Scientist: How does the starting design, a 63-residue minibinder, sit on its target, a YugN-like family protein from Paenibacillus?

Target: MIIDNTGLNGMTSDLAHLDESAEKLGFVRWQWEYYRATYDLKLEDRTNQADYFLRISTRAIEGKLESPDAVLAIESVYIGRATFPHGMEYESTIPQPIMNTANQRLQDLKALLA

Starting design: GEEEELEILEEMLMRMEVLKEELFDLIEAGKMDSPEYKELKAELKSANREYIKYKKKFEEENQ

Computed backbone of the complex, before any changes:
Amino acid sequence: MIIDNTGLNGMTSDLAHLDESAEKLGFVRWQWEYYRATYDLKLEDRTNQADYFLRISTRAIEGKLESPDAVLAIESVYIGRATFPHGMEYESTIPQPIMNTANQRLQDLKALLA
Amino acid sequence: GEEEELEILEEMLMRMEVLKEELFDLIEAGKMDSPEYKELKAELKSANREYIKYKKKFEEENQ
């Protein structure tokens, strides 16, 4: 599910600042290309024994993701249910408490990047 | 051959997923300042770099 109206889309940051800000909030950077990465936050729903990933997708607009001086732009934010053994799917309804936590973490990240 | 190279890529990807899950376990336990967290984060960064290098080499050889 895409989360719109976060105020994050189009924001830019150098890699070092974005990593530090996102890490403070519990995100882990996932990278599989030189120019793209996601910042993933695992949200546990103990009531339903399910996990969700809040994912912020980014693209390098200057430099490569190996350099702390690279500049990343946030492209999109989405949330999905974690799948076994790993991965996520976007068809499950996201519980409101999980959405509330996700939205708070996104606002906290926006404040750190400002 | 190509089949063995794809298996190596898959193994690298699986290792990165394990490291990511271990990091989330430490985050949930409140251990982001621990030496263990710092080591796993560095290990994931290194694994990501090696995966991207190998994947790029594989793609160049098969185009």

Colleague: Binder helix 1 lays M16, E17 and K20 against target W30, and F24 on a patch of strand residues: V28, D40, L41, K42 and F53. Helix 2 reaches from the target's helical E23 to its Q31–Y34 loop. All structures and outcomes here are computed predictions, untested by experiment.

Scientist: What does the first step, I52D, do?

Colleague: It is predicted to impair binding. In helix 2, I52 rests against target Q31, W32, E33 and Y34. Aspartate hydrogen-bonds to Q31 but leaves the rest of that loop, and the bond probably cannot repay the lost hydrophobic cover. I52 stays.

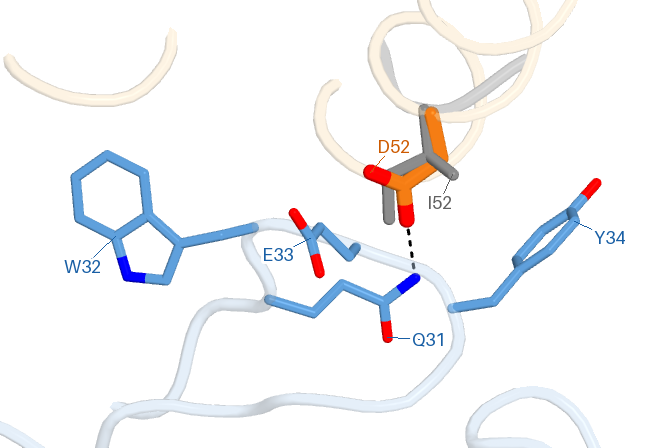
I52D beside target Q31, W32, E33 and Y34, with the old side chain gray, the new one orange and target residues blue. These views use one predicted model apiece and draw its polar contacts as dashes; the text goes by what most predictions agree on, which may be fewer bonds.

Scientist: And I27E, in helix 1?

Colleague: That variant is expected to be a much weaker binder. I27 lies against target G26, where the absence of a side chain exposes the backbone. The glutamate variant has no reliable modelled placement, so its contacts are unknown, but a charge may be hard to accommodate there. The mutation is dropped.

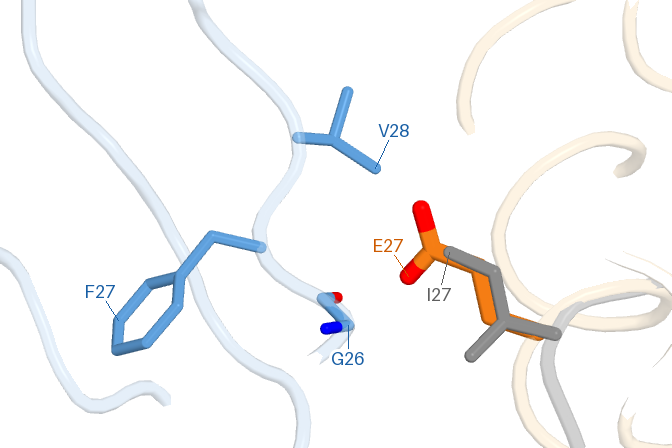
I27E, laid onto the earlier design's pose, near target G26, F27 and V28.

Scientist: What about L44Y, in helix 2?

Colleague: It is predicted to be beneficial. Leucine only grazes target V28 and R29, whereas tyrosine packs against V28 and hydrogen-bonds to the R29 backbone. Its reach and hydroxyl seem to suit this strand. Other contacts shift too: binder K45 gains a salt bridge to target E23, while binder Y37 loses its hydrogen bond there. This becomes the current lead.

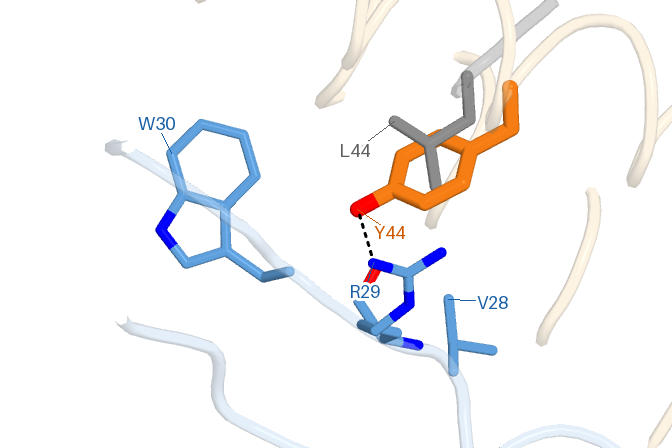
L44Y with target V28, R29 and W30.

Scientist: On that background, how does M32F fare?

Colleague: The prediction is that it is highly damaging. M32, in the binder's loop, lightly brushes target E23, K24 and G26. Phenylalanine settles against G26, but the K45 salt bridge disappears, as does a hydrogen bond from binder E17 to target H86. The rigid ring may shift the whole binder. M32 remains.

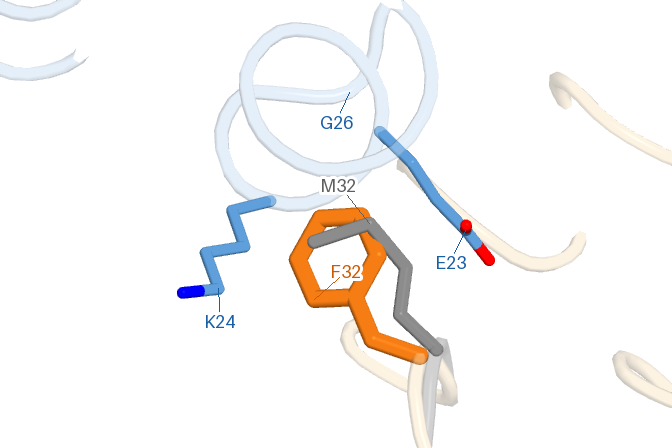
M32F near target E23, K24 and G26.

Scientist: Back in helix 1, what comes of E28N?

Colleague: It is predicted to improve binding. Binder E28 sits near two other acids, target E44 and D51. Neutral asparagine rests against E44 instead, so relief of charge repulsion is the likely reason. The current lead is now L44Y/E28N.

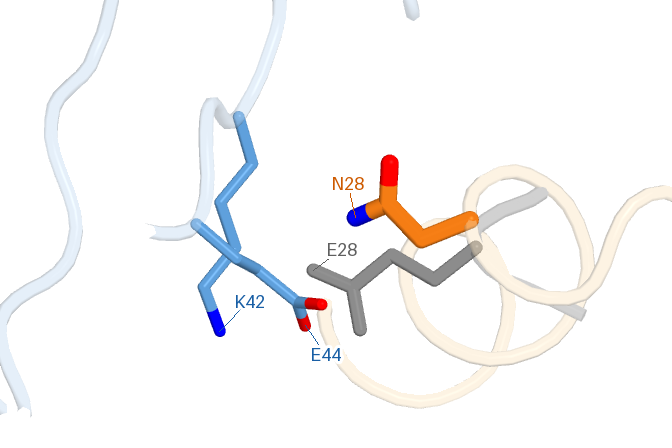
E28N beside target K42 and E44.

Scientist: What happens with I52K?

Colleague: The expected result is a weaker binder. Lysine forms a salt bridge with target E66 and a hydrogen bond to Q31, and still touches Y34. However, it gives up isoleucine's packing on W32 and E33 and brings its charge near target R29. The new polar contacts apparently fall short of compensating, so I52 is kept.

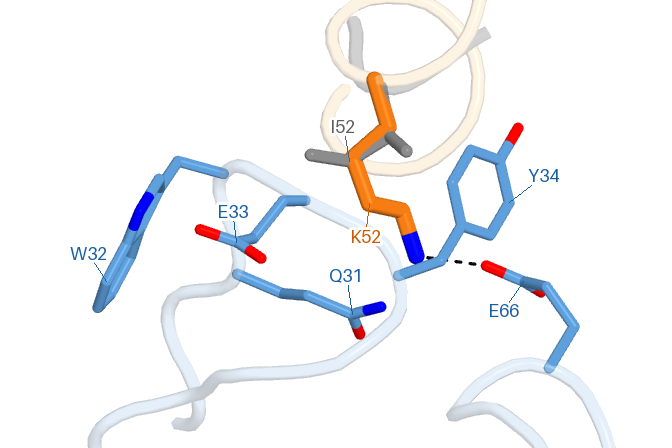
I52K with target Q31, W32, E33, Y34 and E66.

Scientist: And K41S, also in helix 2?

Colleague: It is predicted to be neutral. The lysine's salt bridge to target E23 goes, and serine hardly reaches that residue. Binder Y37 regains its hydrogen bond to E23, and K45 still pairs with it, which may cover the loss. The current lead keeps K41.

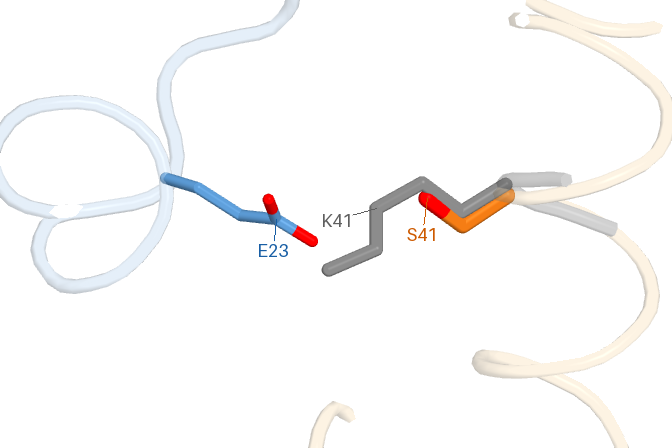
K41S next to target E23.

Scientist: What does F24Y do on the strand patch?

Colleague: The predictions say it is tolerated. The ring still lies on target V28, D40, K42 and F53, though no longer on L41, and the hydroxyl bonds to the D40 backbone. Binder K20 loses its salt bridge to D40, so gains and losses may cancel. F24 stays.

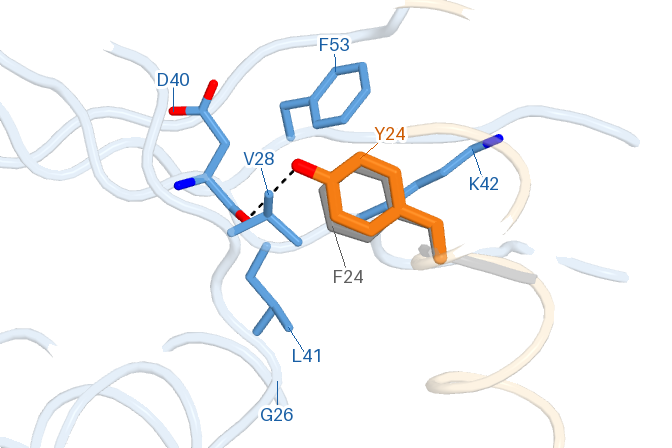
F24Y among target G26, V28, D40, L41, K42 and F53.

Scientist: And its helix 1 neighbor, with L23F?

Colleague: That is predicted to be strongly deleterious, and it is discarded. Leucine and phenylalanine both pack against target V28, so the contacts do not explain the drop. The ring may simply fit the space poorly.

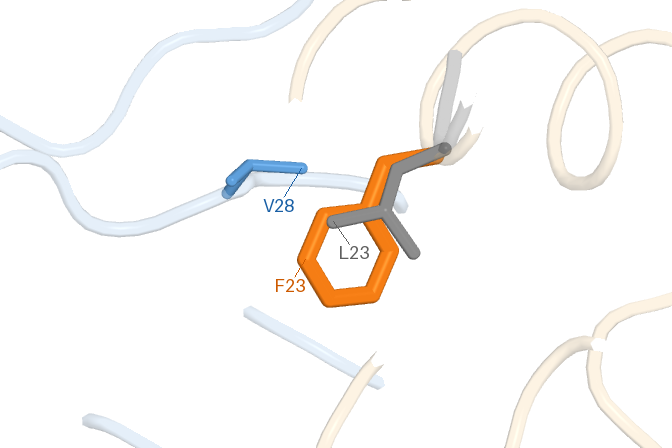
L23F beside target V28.

Scientist: What about L23I?

Colleague: It is predicted to impair binding, though less severely. Isoleucine almost loses touch with target V28, and binder E17 loses its hydrogen bond to target H86. Both replacements are hydrophobic, which suggests that leucine's particular shape matters. L23 is retained.

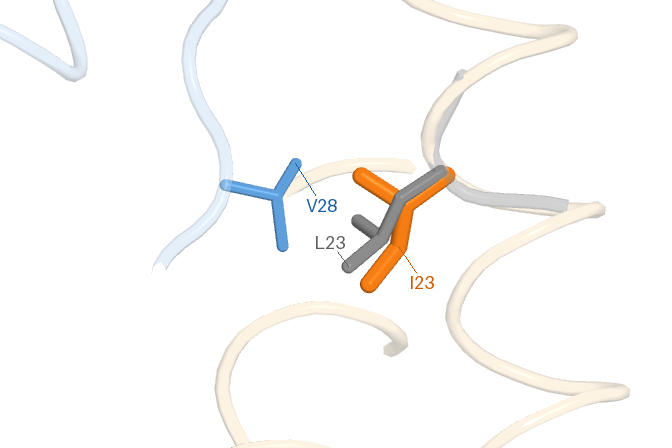
L23I beside target V28.

Scientist: How does M16I, earlier in that helix, turn out?

Colleague: It is expected to give a stronger binder. Both side chains lie against target W30, and binder K20 gains a contact with target V28. With so little change the cause is uncertain, but the less flexible isoleucine may pay less to settle on the tryptophan. The current lead becomes L44Y/E28N/M16I.

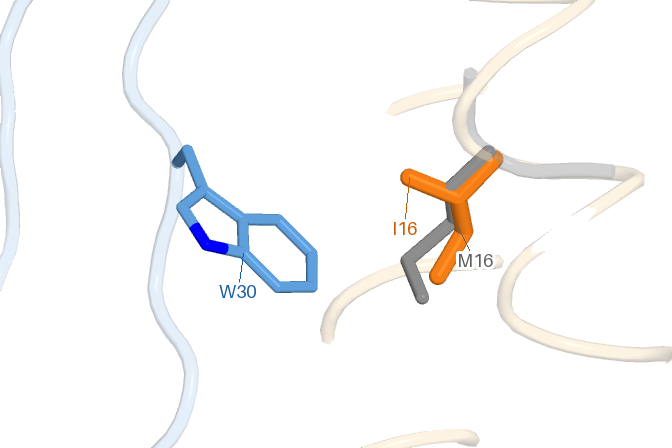
M16I against target W30.

Scientist: And E17M, next door?

Colleague: Binding is predicted to be essentially unchanged. Glutamate touches and hydrogen-bonds to target H86. Methionine keeps the touch and adds packing on target W30, seemingly an even trade for the hydrogen bond. It is not carried forward.

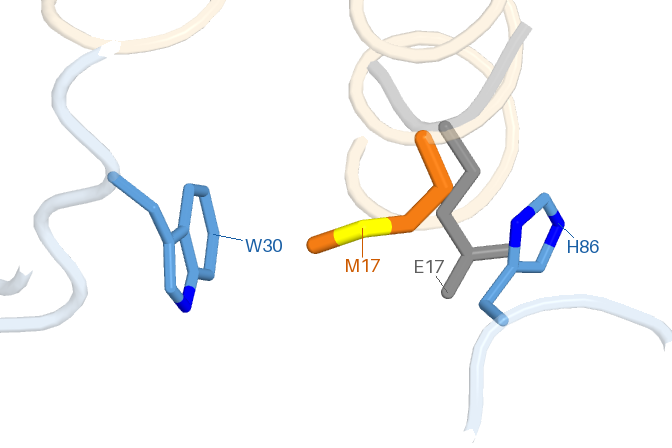
E17M with target W30 and H86.

Scientist: What is the outcome of I52Y?

Colleague: It is predicted to be deleterious. Tyrosine hydrogen-bonds to the backbone of target Q31 and W32 but no longer packs on E33 or Y34, and binder N48 loses its own bond to the Q31 backbone. Like aspartate and lysine, it covers less of the loop than isoleucine, which plausibly explains why I52 again prevails.

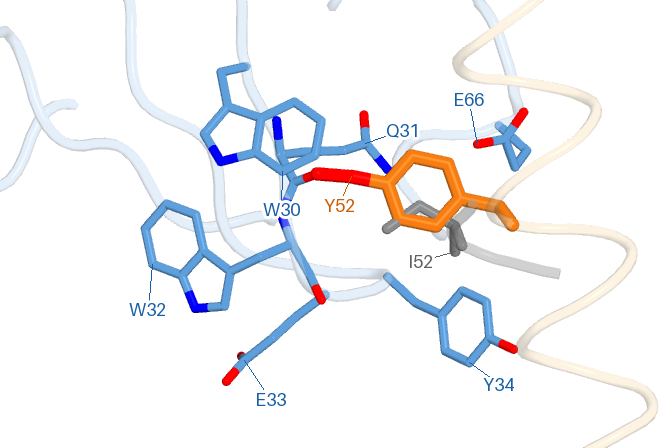
I52Y near target W30, Q31, W32, E33, Y34 and E66.

Scientist: How about F24L?

Colleague: A far weaker binder is expected. Leucine still meets target V28, L41, K42 and F53 but misses D40. The binder's E17 hydrogen bond and K45 salt bridge also go, although its D25 newly pairs with target K42. Since tyrosine is tolerated, the patch seems to need a broad, flat ring. F24 is kept.

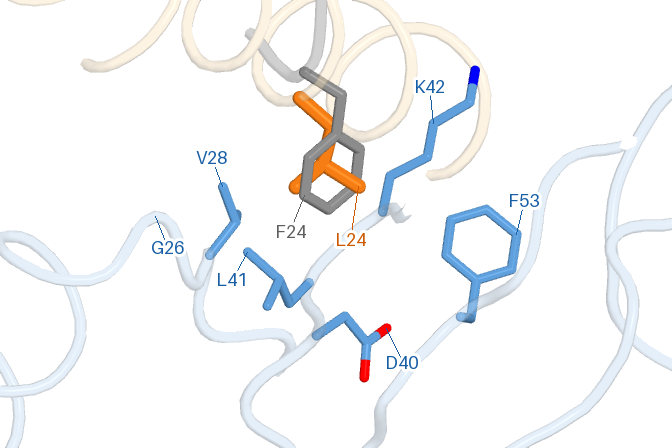
F24L among target G26, V28, D40, L41, K42 and F53.

Scientist: What does L13Y do, toward the start of helix 1?

Colleague: It is predicted to be tolerated, without a gain. Leucine and tyrosine each rest on target W30, and the ring finds no new partner. This position seems to have room for either, and the current lead keeps leucine.

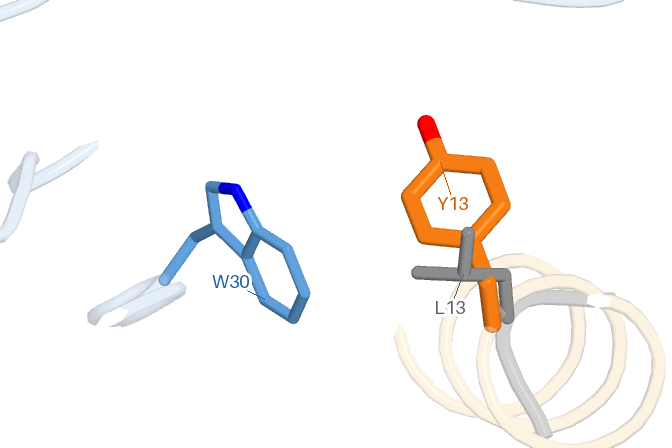
L13Y against target W30.

Scientist: And E10G?

Colleague: The predicted effect is neutral. Neither residue makes lasting contact with the target. Binder Y51 picks up target W32, with no evident benefit. Glycine generally destabilizes helices, but no cost shows here. E10 stays.

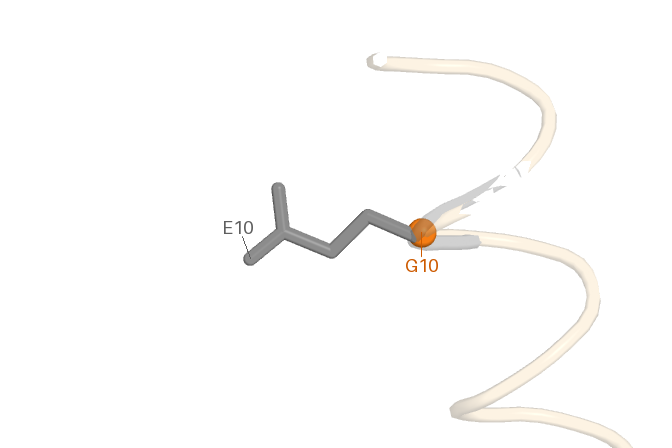
E10G, with no target residue close enough to draw.

Scientist: What about V18S?

Colleague: No real change in binding is predicted. At this helix 1 position neither valine nor serine steadily touches the target, which probably explains the indifference. The current lead stands.

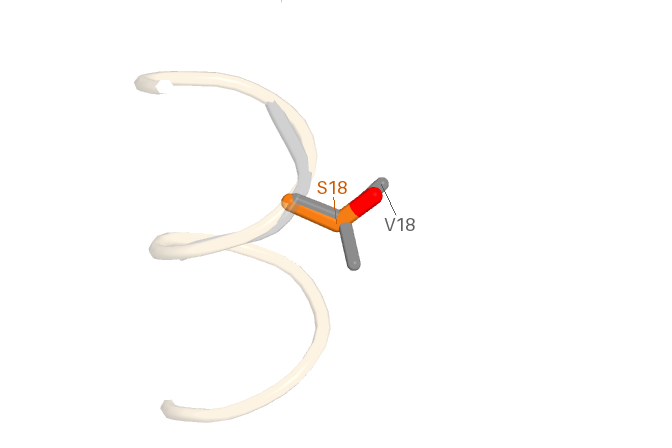
V18S, with no target residue near enough to show.

Scientist: And F24R?

Colleague: It is predicted to impair binding severely. Arginine keeps contact with target K42 and F53 but leaves V28, D40 and L41, and binder K20 loses its salt bridge to D40. A flexible, charged side chain appears to be a poor substitute for the aromatic ring, so it is rejected.

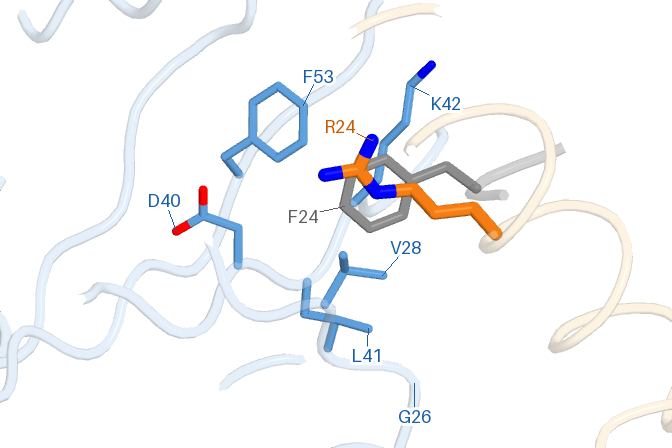
F24R among target G26, V28, D40, L41, K42 and F53.

Scientist: Which design comes out best overall?

Colleague: M16I/E28N/L44Y, which has a confidently modelled interface and is expected to be a much stronger binder than the start.

Final design: GEEEELEILEEMLMRIEVLKEELFDLINAGKMDSPEYKELKAEYKSANREYIKYKKKFEEENQ

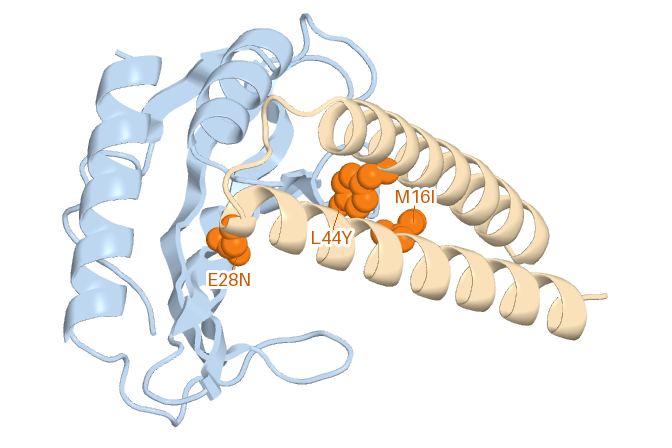
The final complex, with the target pale blue, the binder pale orange and side chains that differ from the start as orange spheres.

Scientist: So what does this target want from a binder?

Colleague: The predictions favor close-fitting nonpolar side chains at the center of the interface. Binder position 24 wants an aromatic ring, phenylalanine or tyrosine, on the strand patch around target V28 and F53. Leucine at 23 suits target V28, and isoleucine suits 16 against target W30, 27 against G26, and 52 along the Q31–Y34 loop. Tyrosine at 44 adds both packing and a hydrogen bond to the target's R29 backbone, while neutral asparagine at 28 is preferred to glutamate near target E44 and D51.

Binder positions 10, 13, 17, 18 and 41 each accept the replacement tried. The predictions argue against glutamate at 27, phenylalanine at 23 or 32, isoleucine at 23, leucine or arginine at 24, and trading the broad packing of I52 for hydrogen bonds or a salt bridge.